# Redesigning a small binder against a Kitasatospora restriction endonuclease-like protein

The target is a putative restriction endonuclease domain-containing protein from Kitasatospora.

Target sequence: MNATVSEDPCLTADFLALEAPEGYRAELVAGEIVLSPPQDGDHEAMIGRVLQQVLRAEPEFDYGPHKGLVVPGGRYIPDGTFTEYGAMRGQPGWWEPSGVVLVMEVTSRLPVREHELKRPGYALAGIPLYLVLDRGERTAVLYGRPVRGDYTLTTTARAGAPLPLPAPFGFELDTADLFA

Starting binder, a 71-residue minibinder: ERERERERRRELYVPARDLYTGALVRLRLTVTDHPDGRVTVRVEVLDPDDDDRPRPFKISPWEFRLALRER

Modelled complex:
């Protein structure tokens, strides 16, 4: 049972009318419009290294790079979205997710804390696993077991230490080469 | 039929926060009323003197709506 998050229909309409600057992505996070520039190569390479490991372990998952999600209280574009097979087929650009197994966010090296502000929305959407690769702290943090807008399980691995990914993944994410 | 003649454009400005520096800046909004009834709002960064390092911005929805009403 999710608490109903009050959404301003005018804010949503205004957001949807907005076209971000060329190369930028626009998100609605904690009641604010956030414009994010193109990511640097290190950011994108980290995403790719996680993707390689996940698909080796679970080749039947689908993957969406930077897929727009409608969550309670927001419209987020996680850096990576892993889903059950076929879950994204035919879905719109802004998708009310179903069958998502994990979303991941890679942070900036600078202290921009949007990933913390997104956490309640992912939990309220019932997304079972939320992985944060914190470039500033050089840590991988996995949030799991969403309950009423919070994750009740948190697992942290510093760069170099393995990060267990629970079912449905069931393997340890190798972090030794993520934060190069 | 000439669709360009039926488009309407106006330029507005909205305050925004540069998330790397914390500085308050202004972004240009180009509001287009399309012939098919859609309204789009294109956002443009005005600070060309910033190096090739693009920056994230945060816009208050209140400020965004206020800017749109200034017309």

Everything said here about structure or binding comes from computational prediction, and none of it has been measured.

## The loops around positions 19 and 56

Trial 1 tested Pro56Thr in the binder. For this variant, predicted target affinity was lower than that of the running best, so the starting design was kept. Pro56 sits in a loop and packed against the target's Pro37. The model could not settle on a placement for Thr56, so its new contacts are unknown. A likely cost is the loss of a nonpolar proline-on-proline contact, since threonine carries a polar hydroxyl.

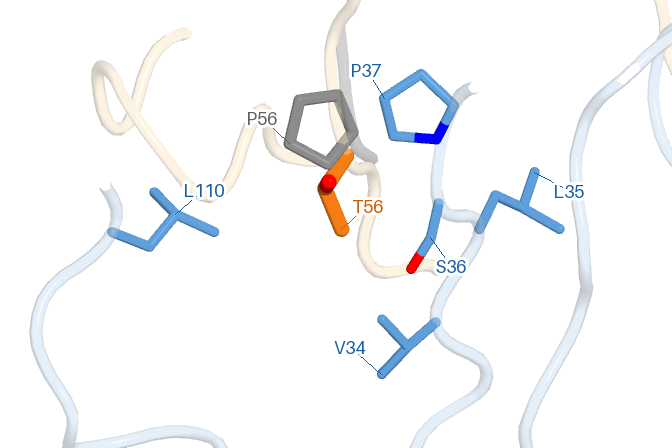
Close-up of Pro56Thr, with the old side chain in gray, the new one in orange and the target's Val34, Leu35, Ser36, Pro37 and Leu110 in blue. Here and below, any dashes link polar atoms that lie close in one sampled model; a bond that most other predictions lack is treated as absent in the text.

Trial 2 combined Tyr20Val/Arg55Leu/Pro56Asn, all in binder loops. Together these edits were predicted to make binding weaker, and the starting design remained the running best. Tyr20 had packed on the target's Leu110, Arg55 had hydrogen-bonded through its backbone to Tyr24, and Pro56 had covered Pro37. None of the three replacements was placed with confidence. Valine offers less surface than tyrosine, which may have thinned the contact with Leu110, but the trial cannot divide the loss among its edits.

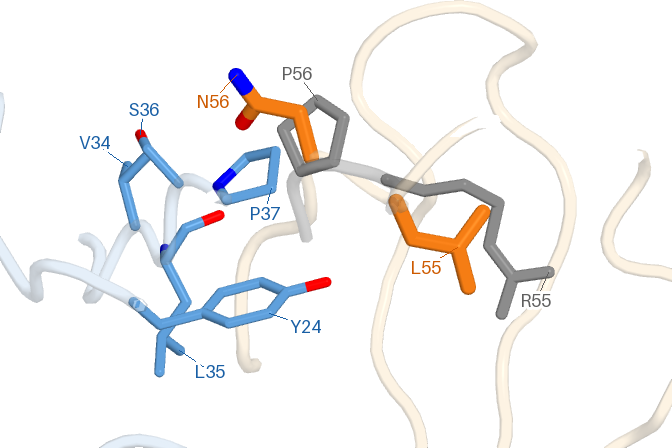
Close-up of Pro56Asn and Arg55Leu, with the target's Tyr24, Val34, Leu35, Ser36 and Pro37.

Trial 3 tested Leu19Tyr. In terms of binding the target, this edit presumably left the binder on par with the running best, and it was not carried forward. Leu19, in a loop, had packed on the target's Val112; Tyr19 packed instead on Val34 and Glu114. Nearby, the binder's Tyr20 gained a hydrogen bond to Glu114, while Pro54 lost its packing on Tyr24 and Pro38, and Arg55 lost its backbone hydrogen bond to Tyr24. The gains and losses plausibly offset each other.

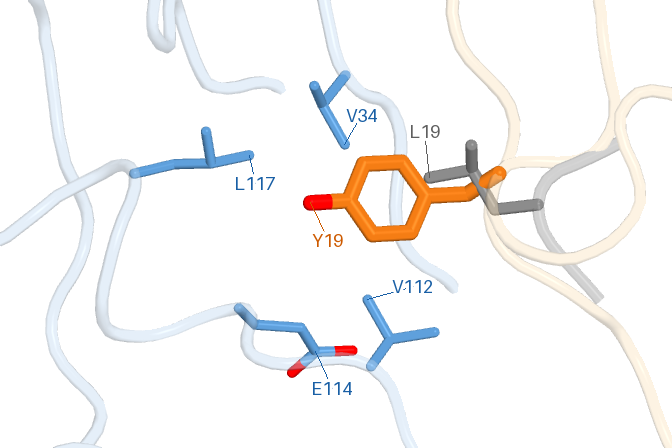
Close-up of Leu19Tyr, with the target's Val34, Val112, Glu114 and Leu117.

## Strand 4, the helix and the loop between strands

Trial 4 tested Ile59Thr in the binder's strand 4. Following this edit, the modelled complex showed badly impaired binding, and the starting design was kept. Ile59 had paired backbone to backbone with the target's Ile33 and laid its side chain on Leu35. No reliable pose emerged for Thr59. Threonine is smaller and more polar than isoleucine, so it probably suits a greasy neighbour such as Leu35 less well.

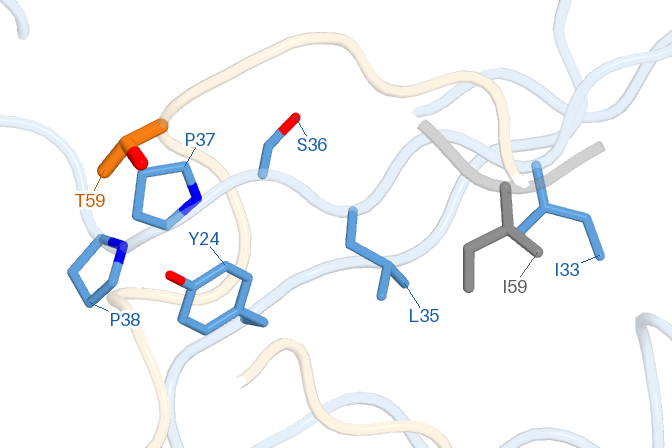
Close-up of Ile59Thr, the variant laid onto the earlier design's pose, with the target's Tyr24, Ile33, Leu35, Ser36, Pro37 and Pro38.

Trial 5 tested Arg65Lys in the binder's helix. Predicted target affinity was lower than the running best's, so the edit was dropped. Arg65 had formed salt bridges with the target's Asp8 and Asp14 and packed on Cys10. Lys65 keeps the positive charge, yet its position could not be modelled with confidence. Charge alone therefore does not seem to be enough here.

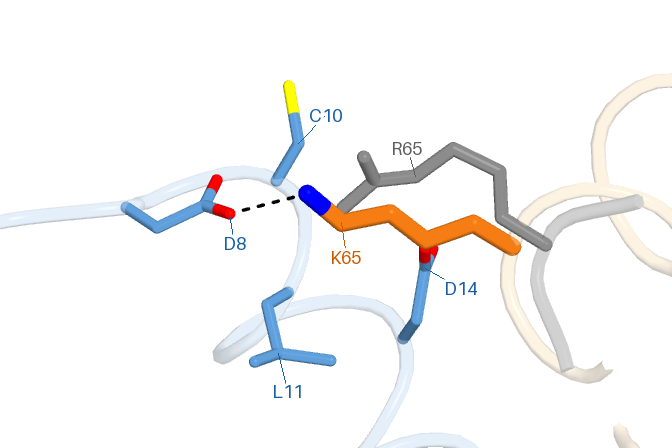
Close-up of Arg65Lys, with the target's Asp8, Cys10, Leu11 and Asp14.

Trial 6 combined Val39Ile/Pro54Gly/Arg65Lys. The set was predicted to make binding weaker, and the starting design again stood. Val39, in strand 3, had only grazed the target's Ala17; Pro54 had packed on Tyr24, Pro37 and Pro38; Arg65 had made the acidic contacts just described. All three new residues lacked a dependable pose. Glycine has no side chain with which to replace proline's packing, a probable contributor, though the edits cannot be separated.

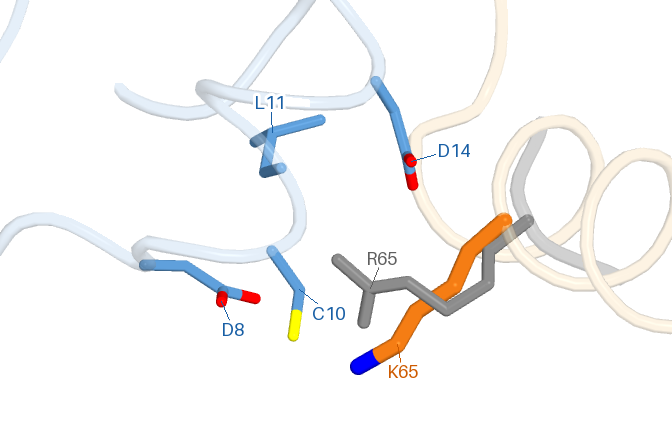
Close-up of Arg65Lys as it appears in this combination, with the target's Asp8, Cys10, Leu11 and Asp14.

Trial 7 tested Pro56Val. This edit presumably made the binder inferior to the running best, which remained the starting design. The contact at stake was again Pro56 against the target's Pro37, and Val56 was not placed reliably. Valine is nonpolar, so lost greasiness cannot be the explanation in this case; the contacts do not supply another.

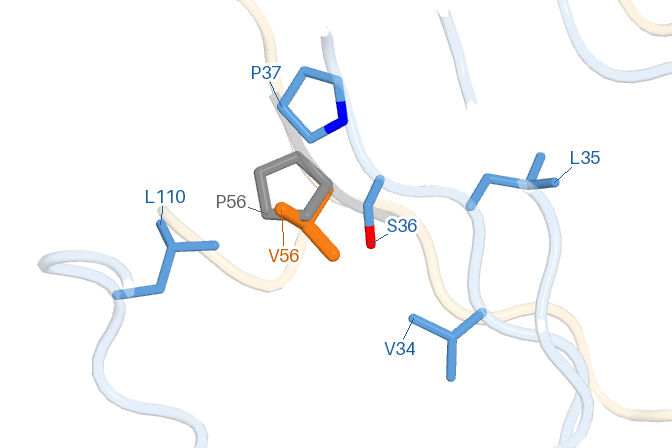
Close-up of Pro56Val, with the target's Val34, Leu35, Ser36, Pro37 and Leu110.

## From strand 3 across to the helix

Trial 8 tested Arg42Leu in the binder's strand 3. Following this edit, the complex was predicted to show improved binding, and the Arg42Leu design became the running best. Arg42 had made only slight contact with the target's Glu19; Leu42 lightly touched Glu19 and Ala20. Elsewhere, the binder's Ser60 gained a backbone hydrogen bond to Glu32, while Thr40 lost its packing on Glu19. These small shifts do not clearly explain the gain.

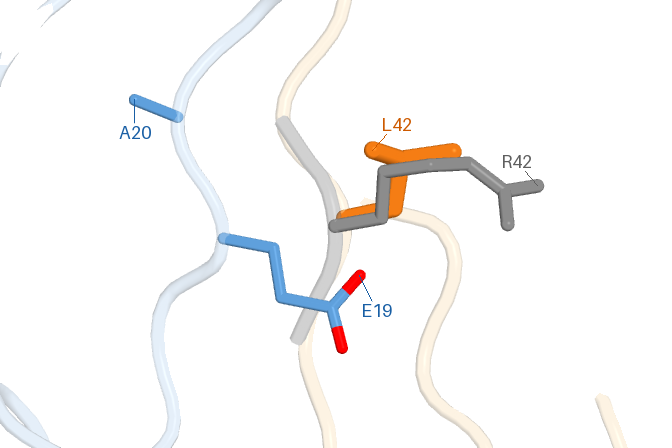
Close-up of Arg42Leu, with the target's Glu19 and Ala20.

Trial 9 combined Leu19Arg/Pro54Val/Leu68Tyr. For this variant, predicted target affinity was far lower than the running best's, and all three edits were discarded. In the running best, Leu19 packed on the target's Pro111 and Glu114, Pro54 packed on Pro37, and the helix residue Leu68 lightly touched Asp14. None of the replacements had a trustworthy pose. Swapping leucine for charged arginine beside Pro111 may have hurt, but no single edit can be blamed.

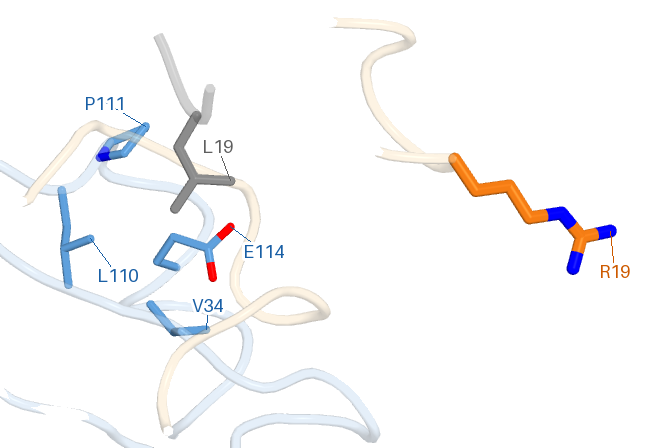
Close-up of Leu19Arg, the variant laid onto the earlier design's pose, with the target's Val34, Leu110, Pro111 and Glu114.

Trial 10 tested Ile59Val. It was predicted to make binding much weaker, and the Arg42Leu design was kept. Ile59 was paired through its backbone with the target's Ile33, and the model gave no confident placement for Val59. Valine is nonpolar like isoleucine but one carbon shorter, so lost bulk may matter, though so large a drop is not explained by the contacts.

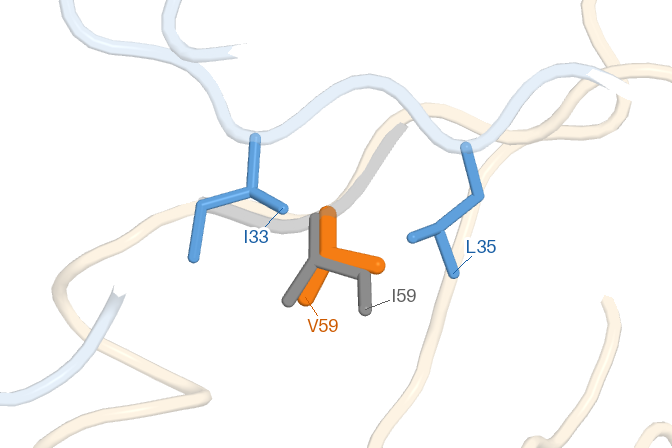
Close-up of Ile59Val, with the target's Ile33 and Leu35.

Trial 11 tested Phe64Lys in the helix. This edit presumably made the binder far inferior to the running best, and it was rejected. Phe64 had packed on the target's Asp14, Leu18 and Ile33. Lys64 could not be placed with any certainty. The likely problem is a charged, flexible chain where an aromatic ring had covered Leu18 and Ile33.

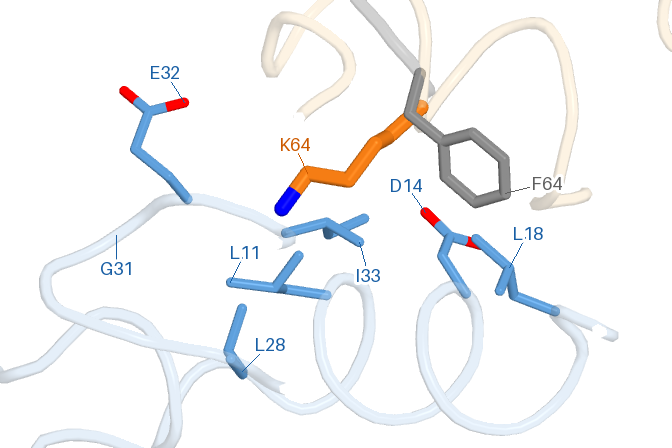
Close-up of Phe64Lys, the variant laid onto the earlier design's pose, with the target's Leu11, Asp14, Leu18, Leu28, Gly31, Glu32 and Ile33.

Trial 12 tested Arg65His. Following this edit, the complex showed improved predicted binding, and the histidine joined Leu42 in the new running best. Arg65's salt bridges to Asp8 and Asp14 and its packing on Cys10 gave way to a hydrogen bond from His65 to Asp14, with packing on Asp14 and Leu11. Nearby, the binder's Thr40 regained packing on Glu19, Ile59 on Leu35, and Pro61 reached Val5, while Ser60 lost its bond to Glu32. Histidine may fit because it pairs a polar group with a flat ring.

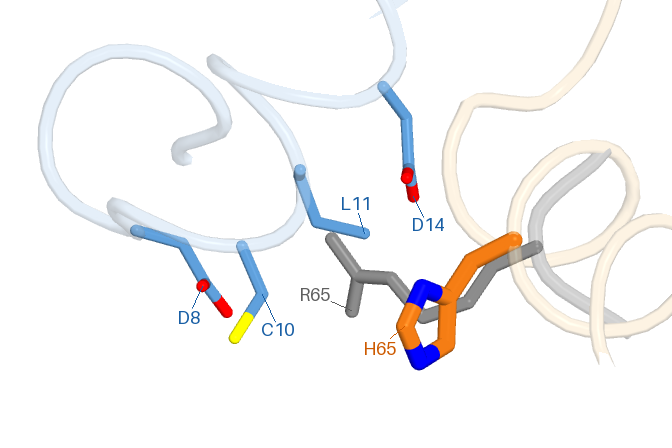
Close-up of Arg65His, with the target's Asp8, Cys10, Leu11 and Asp14.

## Strand 3, its neighbours and the outer loop

Trial 13 combined Val41Ala/Val43Lys/Phe57Gly. Predicted target affinity was far lower than the running best's, which stayed as it was. Val41 and Val43, in strand 3, had paired backbone to backbone with the target's Ala17 and Glu19, their side chains covering Ala17 and Leu18/Pro21 respectively. Phe57, in strand 4, had packed on Tyr24 and paired with Leu35. No replacement was confidently posed. Together the edits removed much nonpolar surface, a plausible cause that cannot be pinned on one position.

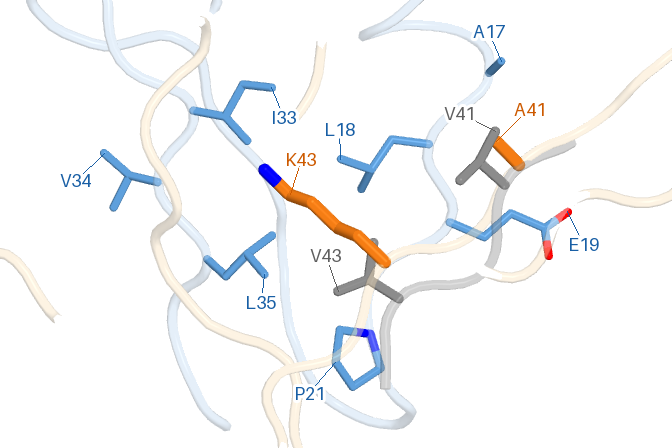
Close-up of Val43Lys and Val41Ala, the variant laid onto the earlier design's pose, with the target's Ala17, Leu18, Glu19, Pro21, Ile33, Val34 and Leu35.

Trial 14 combined Leu42Pro/Val43Gln/Lys58Phe. The set was predicted to make binding much weaker, and none of it was kept. Leu42 had packed on the target's Glu19, Val43 on Leu18 and Pro21, and Lys58, in strand 4, on Glu32. The new residues all lacked a reliable pose. Proline has no backbone N–H and tends to disrupt strands, so Leu42Pro is a reasonable suspect, but not a proven one.

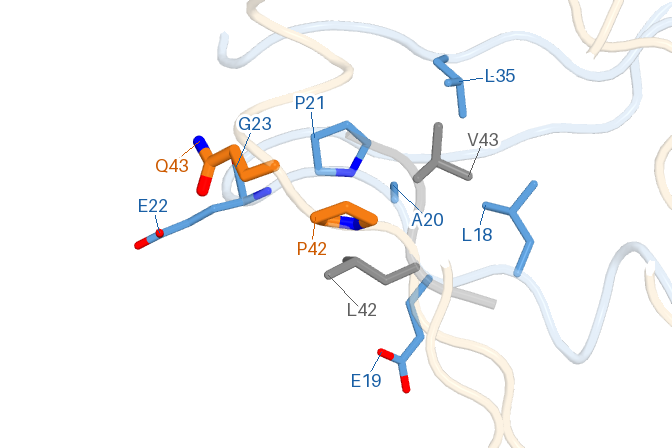
Close-up of Val43Gln and Leu42Pro, the variant laid onto the earlier design's pose, with the target's Leu18, Glu19, Ala20, Pro21, Glu22, Gly23 and Leu35.

Trial 15 combined Val39Tyr/Val45Leu/Pro56Thr. Together they presumably made the binder superior to the running best, and all three were carried forward. Val39 had only brushed the target's Ala17; Tyr39 hydrogen-bonded to Asp14 and packed on Asp14 and Ala17. Leu45, in a loop, packed on Pro21 and Tyr24, which Val45 had scarcely met. Thr56 exchanged Pro37 for Leu110. Thr40's packing on Glu19 and His65's on Asp14 were lost. The larger side chains at 39 and 45 probably helped, although the edits were not tested apart.

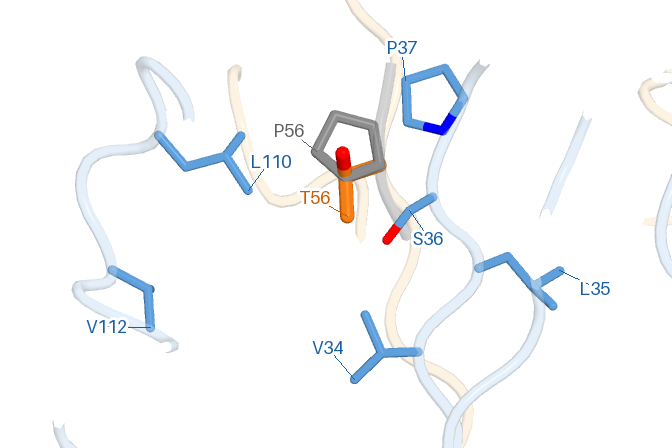
Close-up of Pro56Thr in this combination, with the target's Val34, Leu35, Ser36, Pro37, Leu110 and Val112.

## The helix start, the strands and the loops again

Trial 16 tested Pro61Met at the start of the helix. Following this edit, the complex showed essentially unchanged predicted binding, and Pro61 was retained. Pro61 had packed on the target's Gly31 and Glu32; Met61 reached Leu11, Asp14, Phe15, Leu28 and Ile33 and made a backbone pairing with Gly31. Lys58 gained salt bridges with Glu32 and Glu114, but Phe57 lost Tyr24 and Ile59 lost Leu35. Those losses may have cancelled the gains.

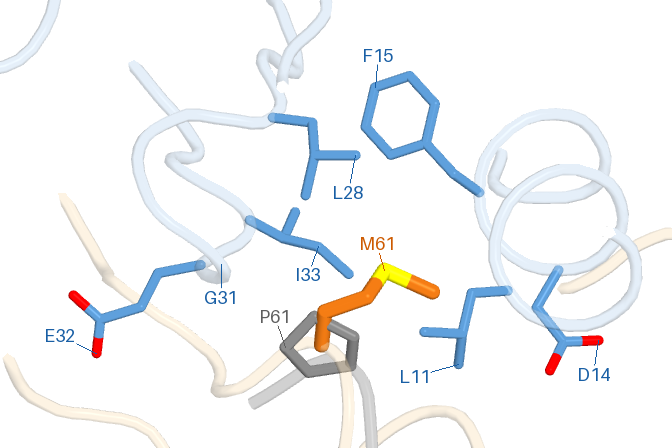
Close-up of Pro61Met, with the target's Leu11, Asp14, Phe15, Leu28, Gly31, Glu32 and Ile33.

Trial 17 tested Val41Ser. For this variant, predicted target affinity was similar to the running best's, and Val41 stayed. Both residues kept the backbone pairing with the target's Ala17 and Glu19. Ser41 replaced valine's packing on Ala17 with a side-chain hydrogen bond to that residue's backbone, perhaps a fair trade. Leu42 and Ser60 gained contacts with Glu19 and Glu32, while Leu19 and Thr56 lost Leu110.

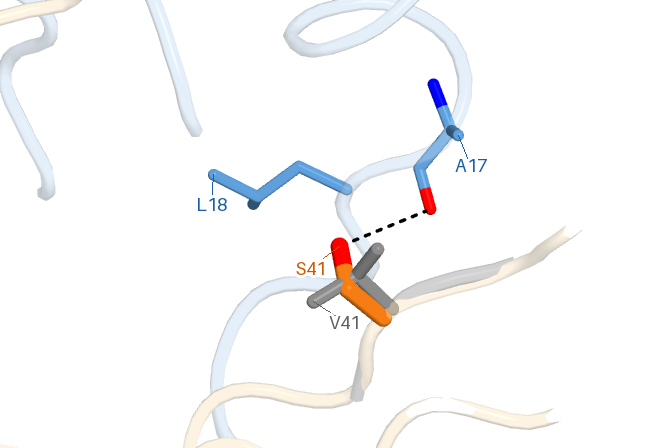
Close-up of Val41Ser, with the target's Ala17 and Leu18.

Trial 18 combined Leu19Ala/Pro54Asn/Ile59Val. The set was predicted to make binding no different, and it was not adopted. Ala19 gave up Leu19's packing on the target's Leu110, and Asn54 touched its surroundings as lightly as Pro54 had. Val59 kept the backbone pairing with Ile33 but packed on Ile33 rather than Leu35. Tyr20 gained Pro111, and Thr56 lost Leu110. The contacts do not show why valine at 59 was tolerated here.

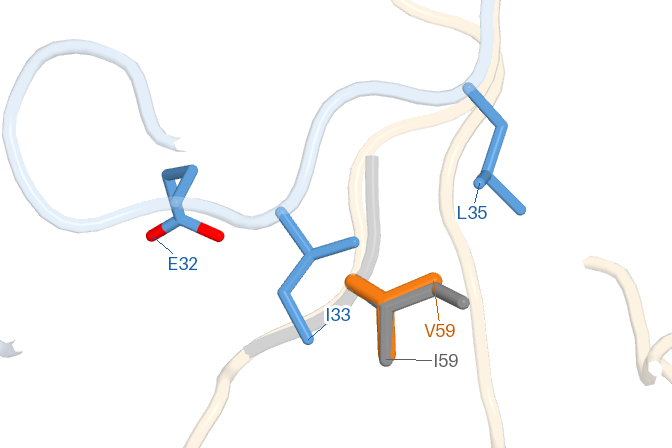
Close-up of Ile59Val in this combination, with the target's Glu32, Ile33 and Leu35.

## The best design

The overall best was the design from trial 15, carrying Val39Tyr, Arg42Leu, Val45Leu, Pro56Thr and Arg65His. It was predicted to bind far better than the starting design, with a confidently modelled interface.

Best binder: ERERERERRRELYVPARDLYTGALVRLRLTVTDHPDGRYTVLVELLDPDDDDRPRTFKISPWEFHLALRER

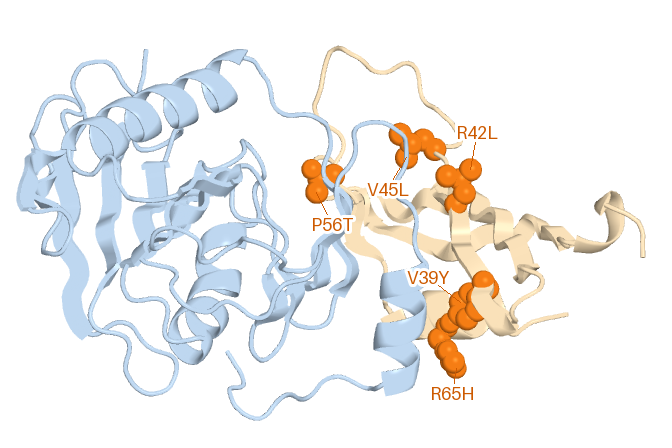
The whole final complex, target in pale blue and binder in pale orange, with the side chains that differ from the start as orange spheres.

## What this target wants from a binder

The predictions favor a binder whose strands pair with the target's edges: strand 3 along Ala17 and Glu19, strand 4 along Ile33 and Leu35. On strand 3, position 41 accepts valine or serine, while nonpolar Val43 suits Leu18 and Pro21; its lysine and glutamine replacements failed only in combinations. Leucine is favored at 42. Tyrosine at 39 and leucine at 45 look promising, but they were tested only together.

On strand 4, Ile59 is the safer choice. Threonine and valine each scored far worse alone, though valine passed within a later combination. In the helix, position 64 wants a large aromatic side chain rather than a charged one, and position 65 favors histidine, which meets both Asp14 and Leu11, over arginine or lysine. Position 61 tolerates proline or methionine.

The loops are more forgiving at 19, where leucine and tyrosine scored alike and alanine was tolerated in a combination. Position 56 depends on its surroundings: threonine lost on the starting design but belonged to the winning set later. The clearest thing to avoid is putting charge or polarity where the binder covers the target's nonpolar residues, as at 64 and 59.